# Antibody substitutions against a DUF4437 protein

The target is a bacterial DUF4437 domain-containing protein.

Target sequence: MKRVVAHTRELEWVDGPYPGVKMKVFPSDIESGTYTILLDVPPGARLEQHDEPLNEVFYILSGTVTIEGKACTEGTYYFTPAGMSHGPFETQEGCLILVTKFSR

Starting Fv, with heavy (HC) and light (LC) chains each numbered sequentially: VH: QVQLVESGGGVVQPGRSLRLSCAASGFTFSEFGMHWVRQAPGKGLEWVAIIRWNGSKKYYADSVKGRFTISRDNSKNTLHLQMNSLRAEDTAIYYCARPLQGGSGRGFWAVMAVWGQGTTVTVSS VL: QSVLTQPPSVSEAPRQRVTISCSGSSSNIGGFSVNWYQQFPGKAPKLLIYYDSMRLSGVSDRFSGSKSGTSASLAISGLQSEDEAYYYCAAADSSSNSVVFGGGTKLTVL

Modelled complex:
């Protein structure tokens, strides 16, 4: 595993894991299944509740997302341990989220 | 070394059953969904089935629904495909494949980064 | 009967550039990223491009992917004889809860 330094302007927006969601994918070790992405979630989007096999950190960079009924704004750190259900995620205005998924 | 090894292929008559296995090593198997993909002689790739990392959801191509069952044993790091009521059209090389990334999002598990070398199934009289 | 449409074959001279197209719909390419696989005769497929345009580690920068609307393209520049292979596009599909492939494109280097 190597040190990575990457600026988001060097990355392209691609379609994300859900319809309508765009992402930028930071360089990572693809064999481990661990990754960091920047998610651009459009206004009115709803991402359904689900279980994750990996630990997951959300950090809200801008906008507001409602997670399990709680409004999360810029600066919010949201950690979900592997195997725990989370969501749904909803946003009226749209949001920008840094997401890291990693093994226990 | 991340590796997938398929087994269980063979020659069978139409209407019979066959069970394929895929042994996984070099990664945490229980963190990934798993696919079966097949390729008929001289033809392209055809997606067959996927099973979620914990086995809670399974999806099948229309061509195999009701006849094939995907399953997994996370304690043994194995993926299986039970193929019943085999037809000549099921003749193919069968590959197991692992997604690039763990996770439940459809876009994440659709990228097949690791492939086995395949096991051949021939259905003929 | 592939869900994603690719030309059956393309050909071009060495050192030139070729583009392989992949056409889908709003339920697949329109909403999900496109992946590209290379397959040599007698071998398993190998991932080249994922998330529309990301190259897998070790893949030459002569390979590039792009997407617009419901269509995607794989471009290969500086063609070499070792690029002769079948190339497949793929994406998730929301209408069938599945993964869909193109029919494959045979690349011939003249």
């Amino acid at each position: 595993m190597k040190r990575v330094v990457a600026h988001t302007r060097e990355l392209e927006w691609v379609d994300g894991p859900y319809p309508g969601v765009k992402m930028k994918v930071f360089p990572s070790d693809i064999e481990s299944g661990t990754y960091t992405i920047l998610l651009d979630v459009p206004p009115g989007a709803r991402l359904e509740q689900h279980d994750e096999p990996l630990n997951e950190v959300f950090y809200i960079l801008s906008g507001t997302v409602t997670i399990e009924g709680k409004a999360c704004t810029e600066g919010t750190y949201y950690f979900t341990p592997a195997g725990m259900s989370h969501g749904p995620f909803e946003t009226q205005e749209g949001c920008l989220i840094l997401v890291t998924k990693f093994s226990r | 070394q991340v590796q997938l090894v398929e087994s269980g292929g063979g020659v069978v008559q139409p209407g019979r059953s066959l069970r394929l296995s895929c042994a996984a090593s070099g990664f945490t198997f229980s963190e990934f969904g798993m696919h079966w993909v097949r390729q008929a002689p001289g033809k392209g790739l055809e997606w067959v089935a996927i099973i979620r990392w914990n086995g809670s959801k399974k999806y099948y191509a229309d061509s195999v629904k009701g006849r094939f069952t995907i399953s997994r044993d996370n304690s043994k790091n194995t993926l299986h495909l039970q193929m019943n009521s085999l037809r000549a059209e099921d003749t193919a090389i069968y590959y197991c494949a692992r997604p690039l990334q763990g996770g439940s999002g459809r876009g994440f598990w659709a990228v097949m980064a690791v492939w086995g070398q395949g096991t051949t199934v021939t259905v003929s009289s | 009967q592939s869900v994603l449409t690719q030309p059956p074959s393309v050909s071009e001279a060495p050192r030139q550039r070729v583009t392989i197209s992949c056409s889908g719909s709003s339920s697949n390419i329109g909403g999900f990223s496109v992946n590209w696989y290379q397959q040599f005769p007698g071998k398993a497929p190998k991932l080249l491009i994922y998330y529309d345009s990301m190259r897998l580690s070790g893949v030459s920068d002569r390979f590039s992917g792009s997407k617009s609307g419901t269509s995607a393209s794989l471009a290969i520049s500086g063609l070499q004889s070792e690029d002769e292979a079948y190339y497949y596009c793929a994406a998730a599909d929301s209408s069938s809860n599945s993964v869909v492939f193109g029919g494959g494109t045979k690349l011939t280097v003249l």

All structures and binding effects here are computational predictions rather than experimental measurements.

## 1. HC E31Y, LC I29V

Here's the takeaway for HC E31Y with LC I29V: predicted binding holds steady. HC Y31 trades a hydrogen bond to target S103 for packing against target L54, while LC position 29 still only grazes target D15. The starting design remains the reference.

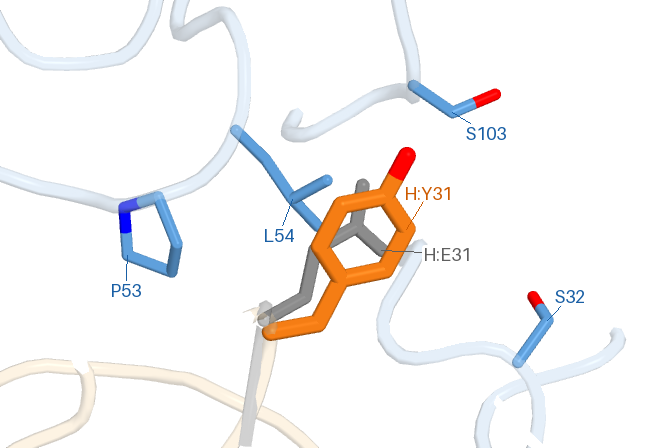
HC E31Y (old side chain gray, new orange) with target S32, P53, L54 and S103 (blue). Here and below, any dashes link polar atoms that lie close in one sampled model; the discussion ignores those that don't recur across predictions.

## 2. HC P99Q

Applied to this binder, HC P99Q is predicted to benefit binding, and it becomes the reference. Neither residue steadily contacts the target, so replacing proline may work by relaxing CDR-H3. Elsewhere, HC W53, LC D52 and LC M54 gain contacts with target D51, D15 and V25 respectively, while HC F108 leaves target Y35.

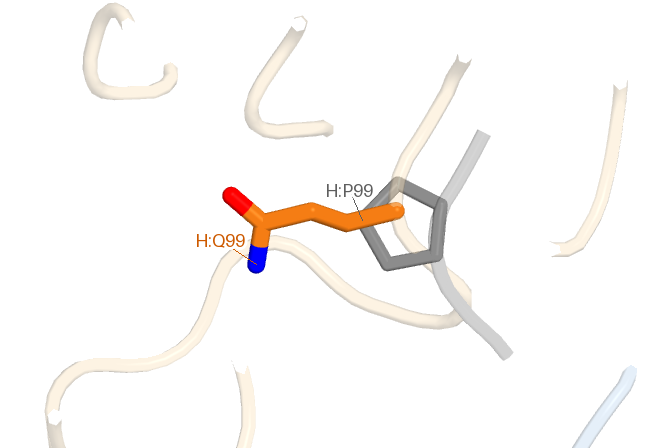
HC P99Q, with no target residue close enough to draw.

## 3. LC F32M

Carrying LC F32M, the binder forms a weaker predicted interaction than the reference. The CDR-L1 ring rests against target P19, whereas methionine finds no steady partner, and HC G107 loses its backbone bond to target P17. A flat aromatic face probably suits proline better than a flexible chain does.

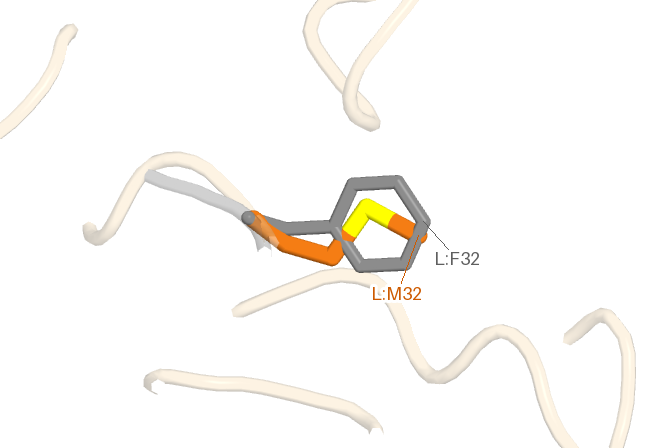
LC F32M, with the old binder overlaid on the new pose and no target residue in range.

## 4. HC W53L, HC G102Y

With HC W53L and HC G102Y, the binder likely ranks far below the reference. HC W53 in CDR-H2 normally covers target D51, E52, P53 and G83, and HC G102 skims target P53. Losing the ring or crowding CDR-H3 could be responsible, but the variant cannot be placed reliably.

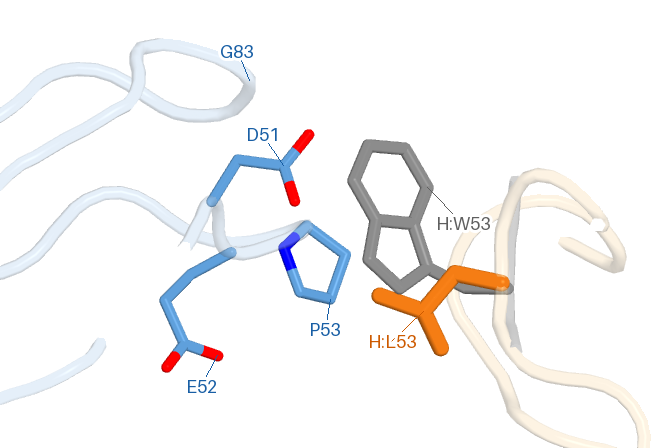
HC W53L overlaid on the earlier pose, with target D51, E52, P53 and G83.

## 5. LC S33V, LC S57H

LC S33V with LC S57H is likely a major setback. The first gives up a glancing contact with target D15, and the second gains one with target S28. The pose shifts and CDR-H2 loses contacts with target D51, though these small local changes don't explain why.

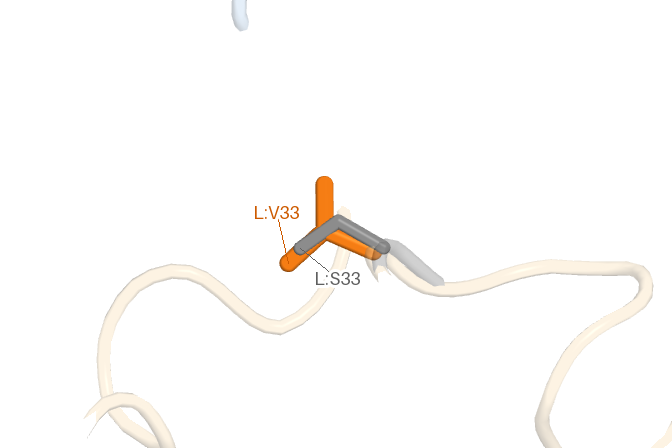
LC S33V, with the old binder overlaid on the new pose and no target residue in range.

## 6. HC F108L

The takeaway for HC F108L is that predicted binding deteriorates sharply. This CDR-H3 phenylalanine spans target P17 and M23, but leucine reaches only the proline. LC D52 also loses its hydrogen bond to target D15. The ring's size and shape appear important here.

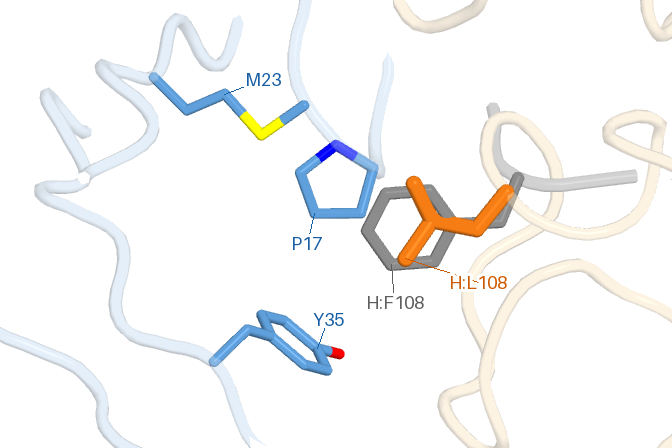
HC F108L with target P17, M23 and Y35.

## 7. HC G107K, LC D52E

Together, HC G107K and LC D52E are predicted to be detrimental. Lysine lies against target G16 and P17 and bonds to the former's backbone, replacing glycine's backbone bond to the latter. LC E52 loses aspartate's contacts with target V14 and D15. The pose shifts, and either substitution could be the cause.

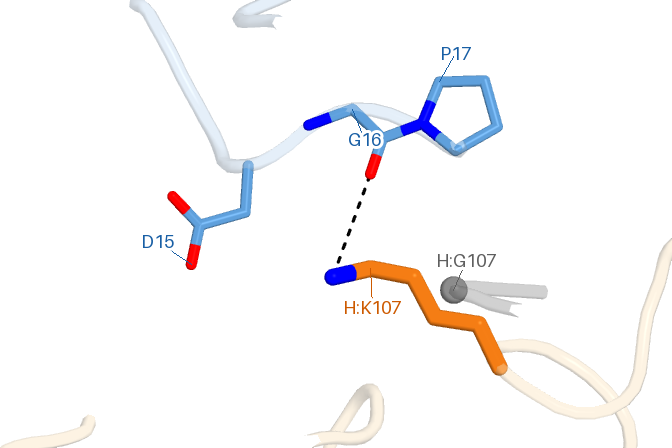
HC G107K with target D15, G16 and P17.

## 8. LC L56I

Carrying LC L56I, the binder is expected to bind more weakly than the reference. Isoleucine in CDR-L2 meets target I30, where leucine has no steady contact in the reference. The contacts don't explain this loss.

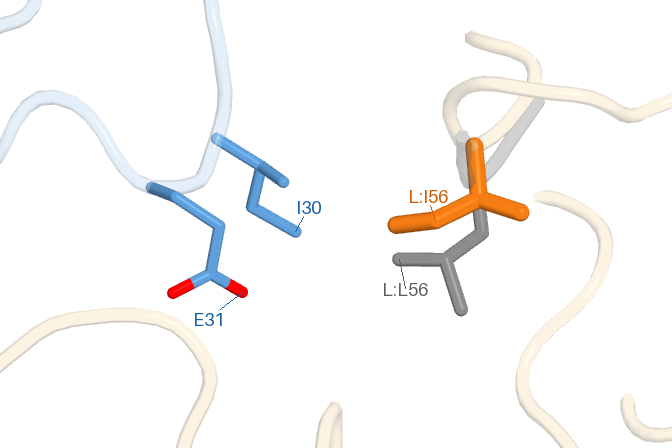
LC L56I with target I30 and E31.

## 9. HC R52E, HC W53F

With HC R52E and HC W53F, the binder likely ranks alongside the reference, which stays. Arginine's salt bridge and hydrogen bond to target D51 disappear, while phenylalanine still covers target D51, E52 and P53. This suggests that the salt bridge is dispensable and a smaller aromatic can serve.

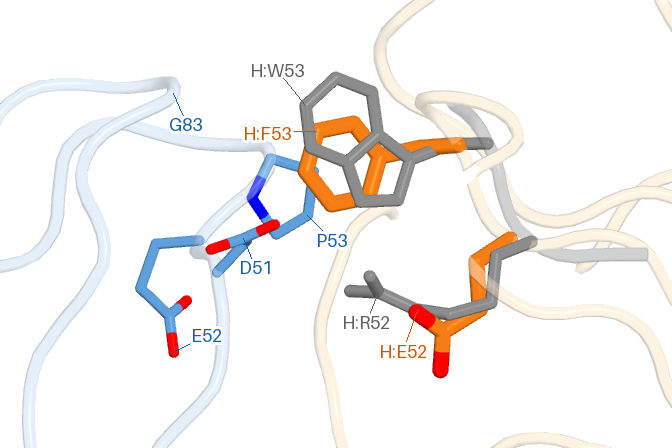
HC W53F and HC R52E with target D51, E52, P53 and G83.

## 10. LC G31A, LC S53Y

LC G31A with LC S53Y is likely an improvement, and both enter the reference. Where serine in CDR-L2 only grazes target V14, tyrosine lies against target E12 and V14 and hydrogen-bonds to the former's backbone. LC A31 remains marginal, so tyrosine's reach is a plausible explanation, although this pair cannot separate them.

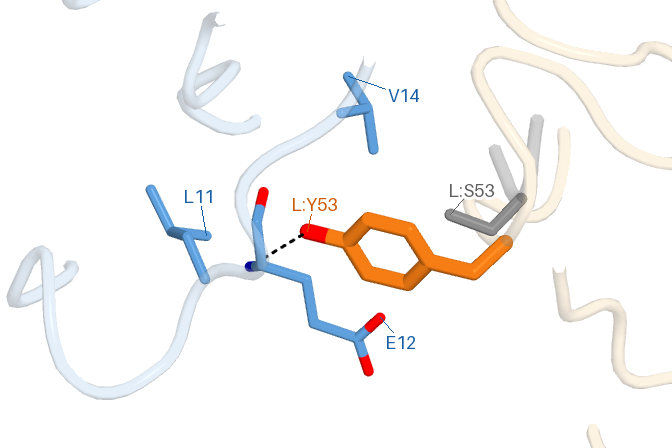
LC S53Y with target L11, E12 and V14.

## 11. HC L100R, LC G30L

For HC L100R with LC G30L, the takeaway is much poorer predicted binding. In the reference, HC L100 sits against target I30 and LC G30 brushes target D15. The variant has no reliable pose, perhaps because it puts charge against a hydrophobic residue or bulk into CDR-L1.

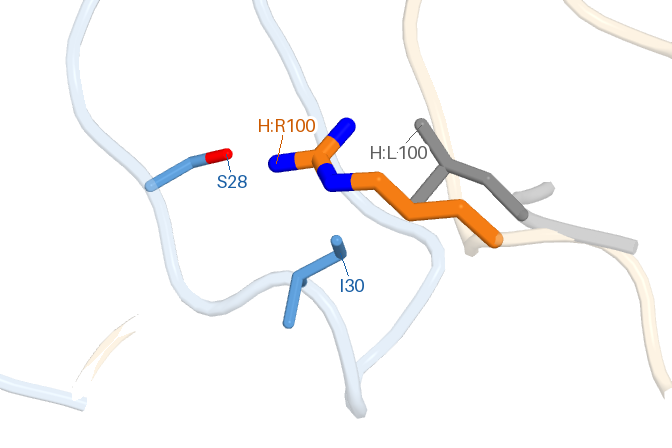
HC L100R overlaid on the earlier pose, with target S28 and I30.

## 12. HC F108L, LC F32D

Applied together, HC F108L and LC F32D are predicted to harm binding. Leucine contacts target Y35 instead of P17 and M23, and aspartate gives up packing on target Y18 and P19. Removing both rings probably leaves this proline-rich loop poorly covered.

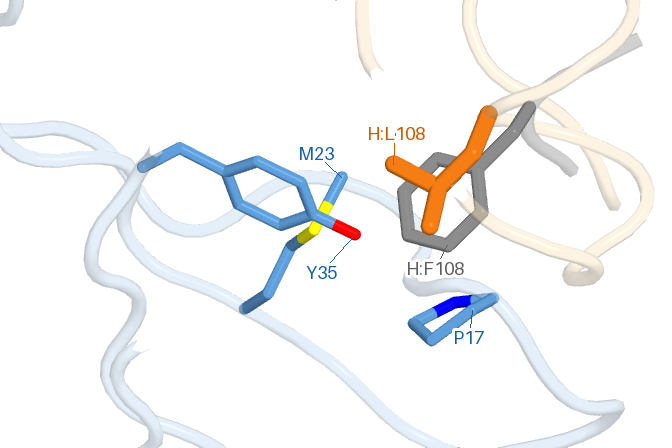
HC F108L with target P17, M23 and Y35.

## 13. HC R52F, HC L100R

Carrying HC R52F and HC L100R, the binder forms a far weaker modelled interaction than the reference. HC position 52 loses its bonds to target D51, and HC position 100 loses target I30. Both variants containing HC L100R fare badly, which suggests the leucine matters, though neither isolates it.

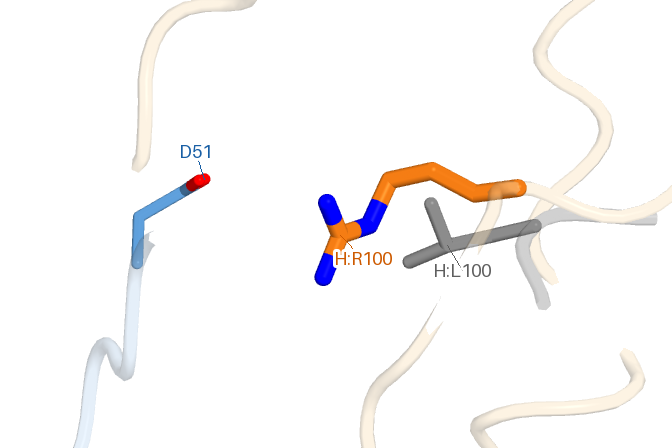
HC L100R with target D51, the old binder overlaid on the new pose.

## 14. HC R52Y, LC Y53G

With HC R52Y and LC Y53G, the binder likely ranks below the reference. Neither new residue keeps its predecessor's contacts, with target D51 in the first case and target E12 and V14 in the second. Since variant 9 tolerates losing the arginine, the missing LC tyrosine is the stronger suspect.

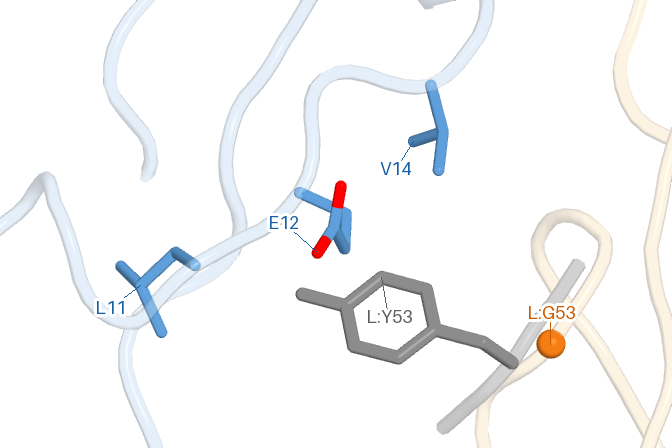
LC Y53G with target L11, E12 and V14.

## 15. HC G103S, LC Y53H

HC G103S with LC Y53H is likely a large setback. Serine turns a faint contact with target K101 into a hydrogen bond. Histidine keeps tyrosine's packing but loses the bond to target E12, and HC R106 loses its backbone bond to target P17. CDR-H3 may need glycine's flexibility, CDR-L2 may need the hydroxyl, or both.

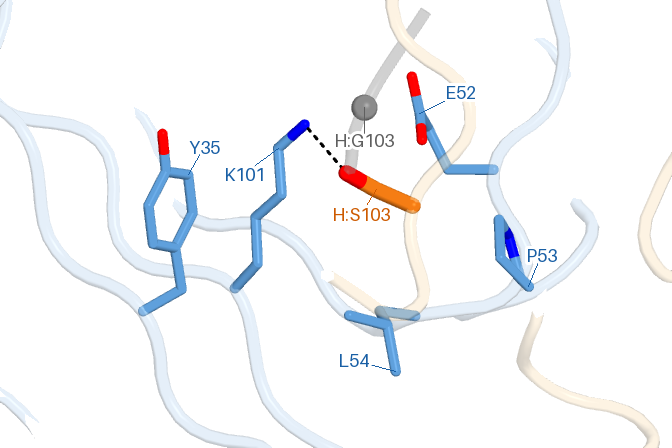
HC G103S with target Y35, E52, P53, L54 and K101.

## 16. HC G107M, LC Y50P

Here's the takeaway for HC G107M with LC Y50P: computed binding holds steady, and neither is kept. Methionine swaps a backbone bond to target P17 for packing on target P17 and M23, while the framework proline loses tyrosine's contact with target I30. The pose shifts, bringing HC R98 and HC A113 to that isoleucine, which may compensate.

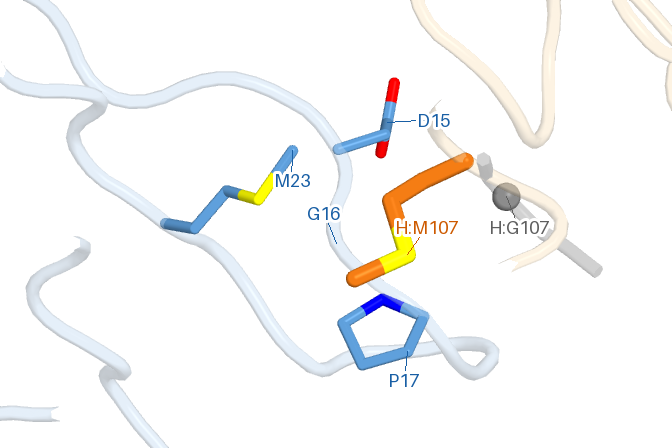
HC G107M with target D15, G16, P17 and M23.

## 17. HC E31M, LC F32E

In this binder, HC E31M and LC F32E are predicted to be detrimental. Methionine touches target L54 and S103 but lacks the old hydrogen bond. LC E32 abandons target Y18 and P19, and CDR-H2 loses bonds to target D51. This again fits a preference for a ring at LC position 32.

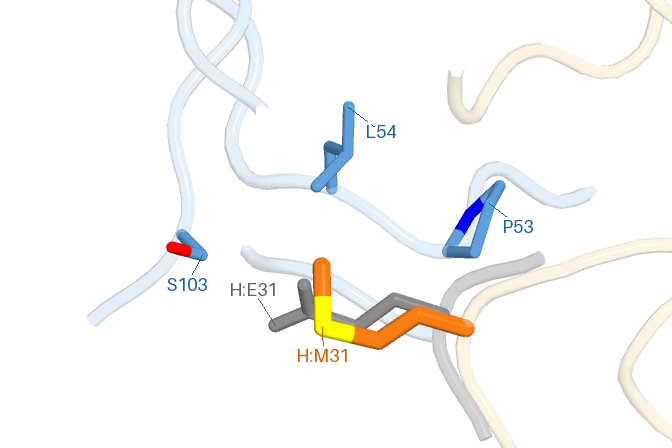
HC E31M with target P53, L54 and S103.

## 18. HC R106I, LC S94Y

Carrying HC R106I and LC S94Y, the binder forms a stronger predicted interaction than the reference, so both are kept. HC I106 preserves the backbone bond to target P17. In CDR-L3, where serine has no steady contact, tyrosine reaches target P19. Another ring against proline plausibly helps, though isoleucine may contribute too.

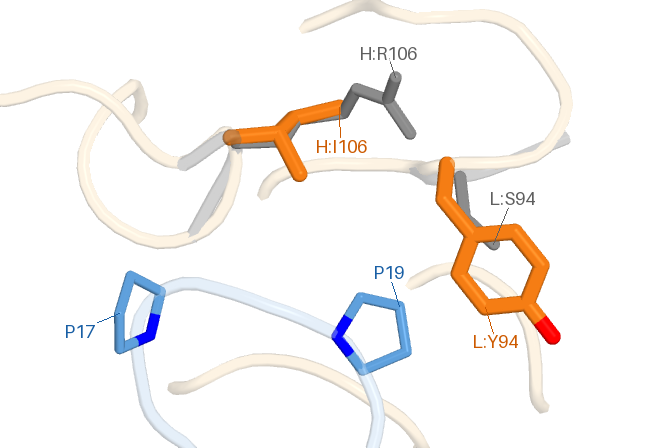
HC R106I and LC S94Y with target P17 and P19.

## What the predictions favor

The best design combines HC P99Q, HC R106I, LC G31A, LC S53Y and LC S94Y. It is predicted to bind far better than the start, with a confidently modelled interface.

Final sequence: VH: QVQLVESGGGVVQPGRSLRLSCAASGFTFSEFGMHWVRQAPGKGLEWVAIIRWNGSKKYYADSVKGRFTISRDNSKNTLHLQMNSLRAEDTAIYYCARQLQGGSGIGFWAVMAVWGQGTTVTVSS VL: QSVLTQPPSVSEAPRQRVTISCSGSSSNIGAFSVNWYQQFPGKAPKLLIYYDYMRLSGVSDRFSGSKSGTSASLAISGLQSEDEAYYYCAAADYSSNSVVFGGGTKLTVL

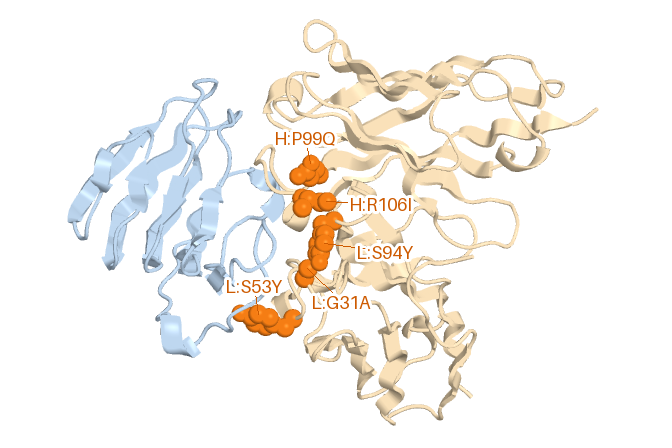
The final complex, with the target pale blue, the binder pale orange and substituted side chains as orange spheres.

The predictions favor aromatic rings around the target's prolines: HC F108 on target P17 and M23, LC F32 and LC Y94 on target P19, and tryptophan or phenylalanine at HC position 53 over target P53. They also favor LC Y53 against target E12 and V14, hydrophobic HC L100 against target I30, and glutamine over proline at HC position 99.

Polar contacts complete the modelled interface. HC S104 bonds to target Y18, H50 and E52, the HC I106 and HC G107 backbones bond to target P17, and LC K67 pairs with target D15. The HC R52 salt bridge looks more negotiable.

The predictions argue against removing those rings and against LC L56I. With less certainty, because the evidence comes from paired substitutions, they also disfavor arginine at HC position 100, side chains at HC G102 or HC G103, and the combinations LC S33V with LC S57H and HC G107K with LC D52E.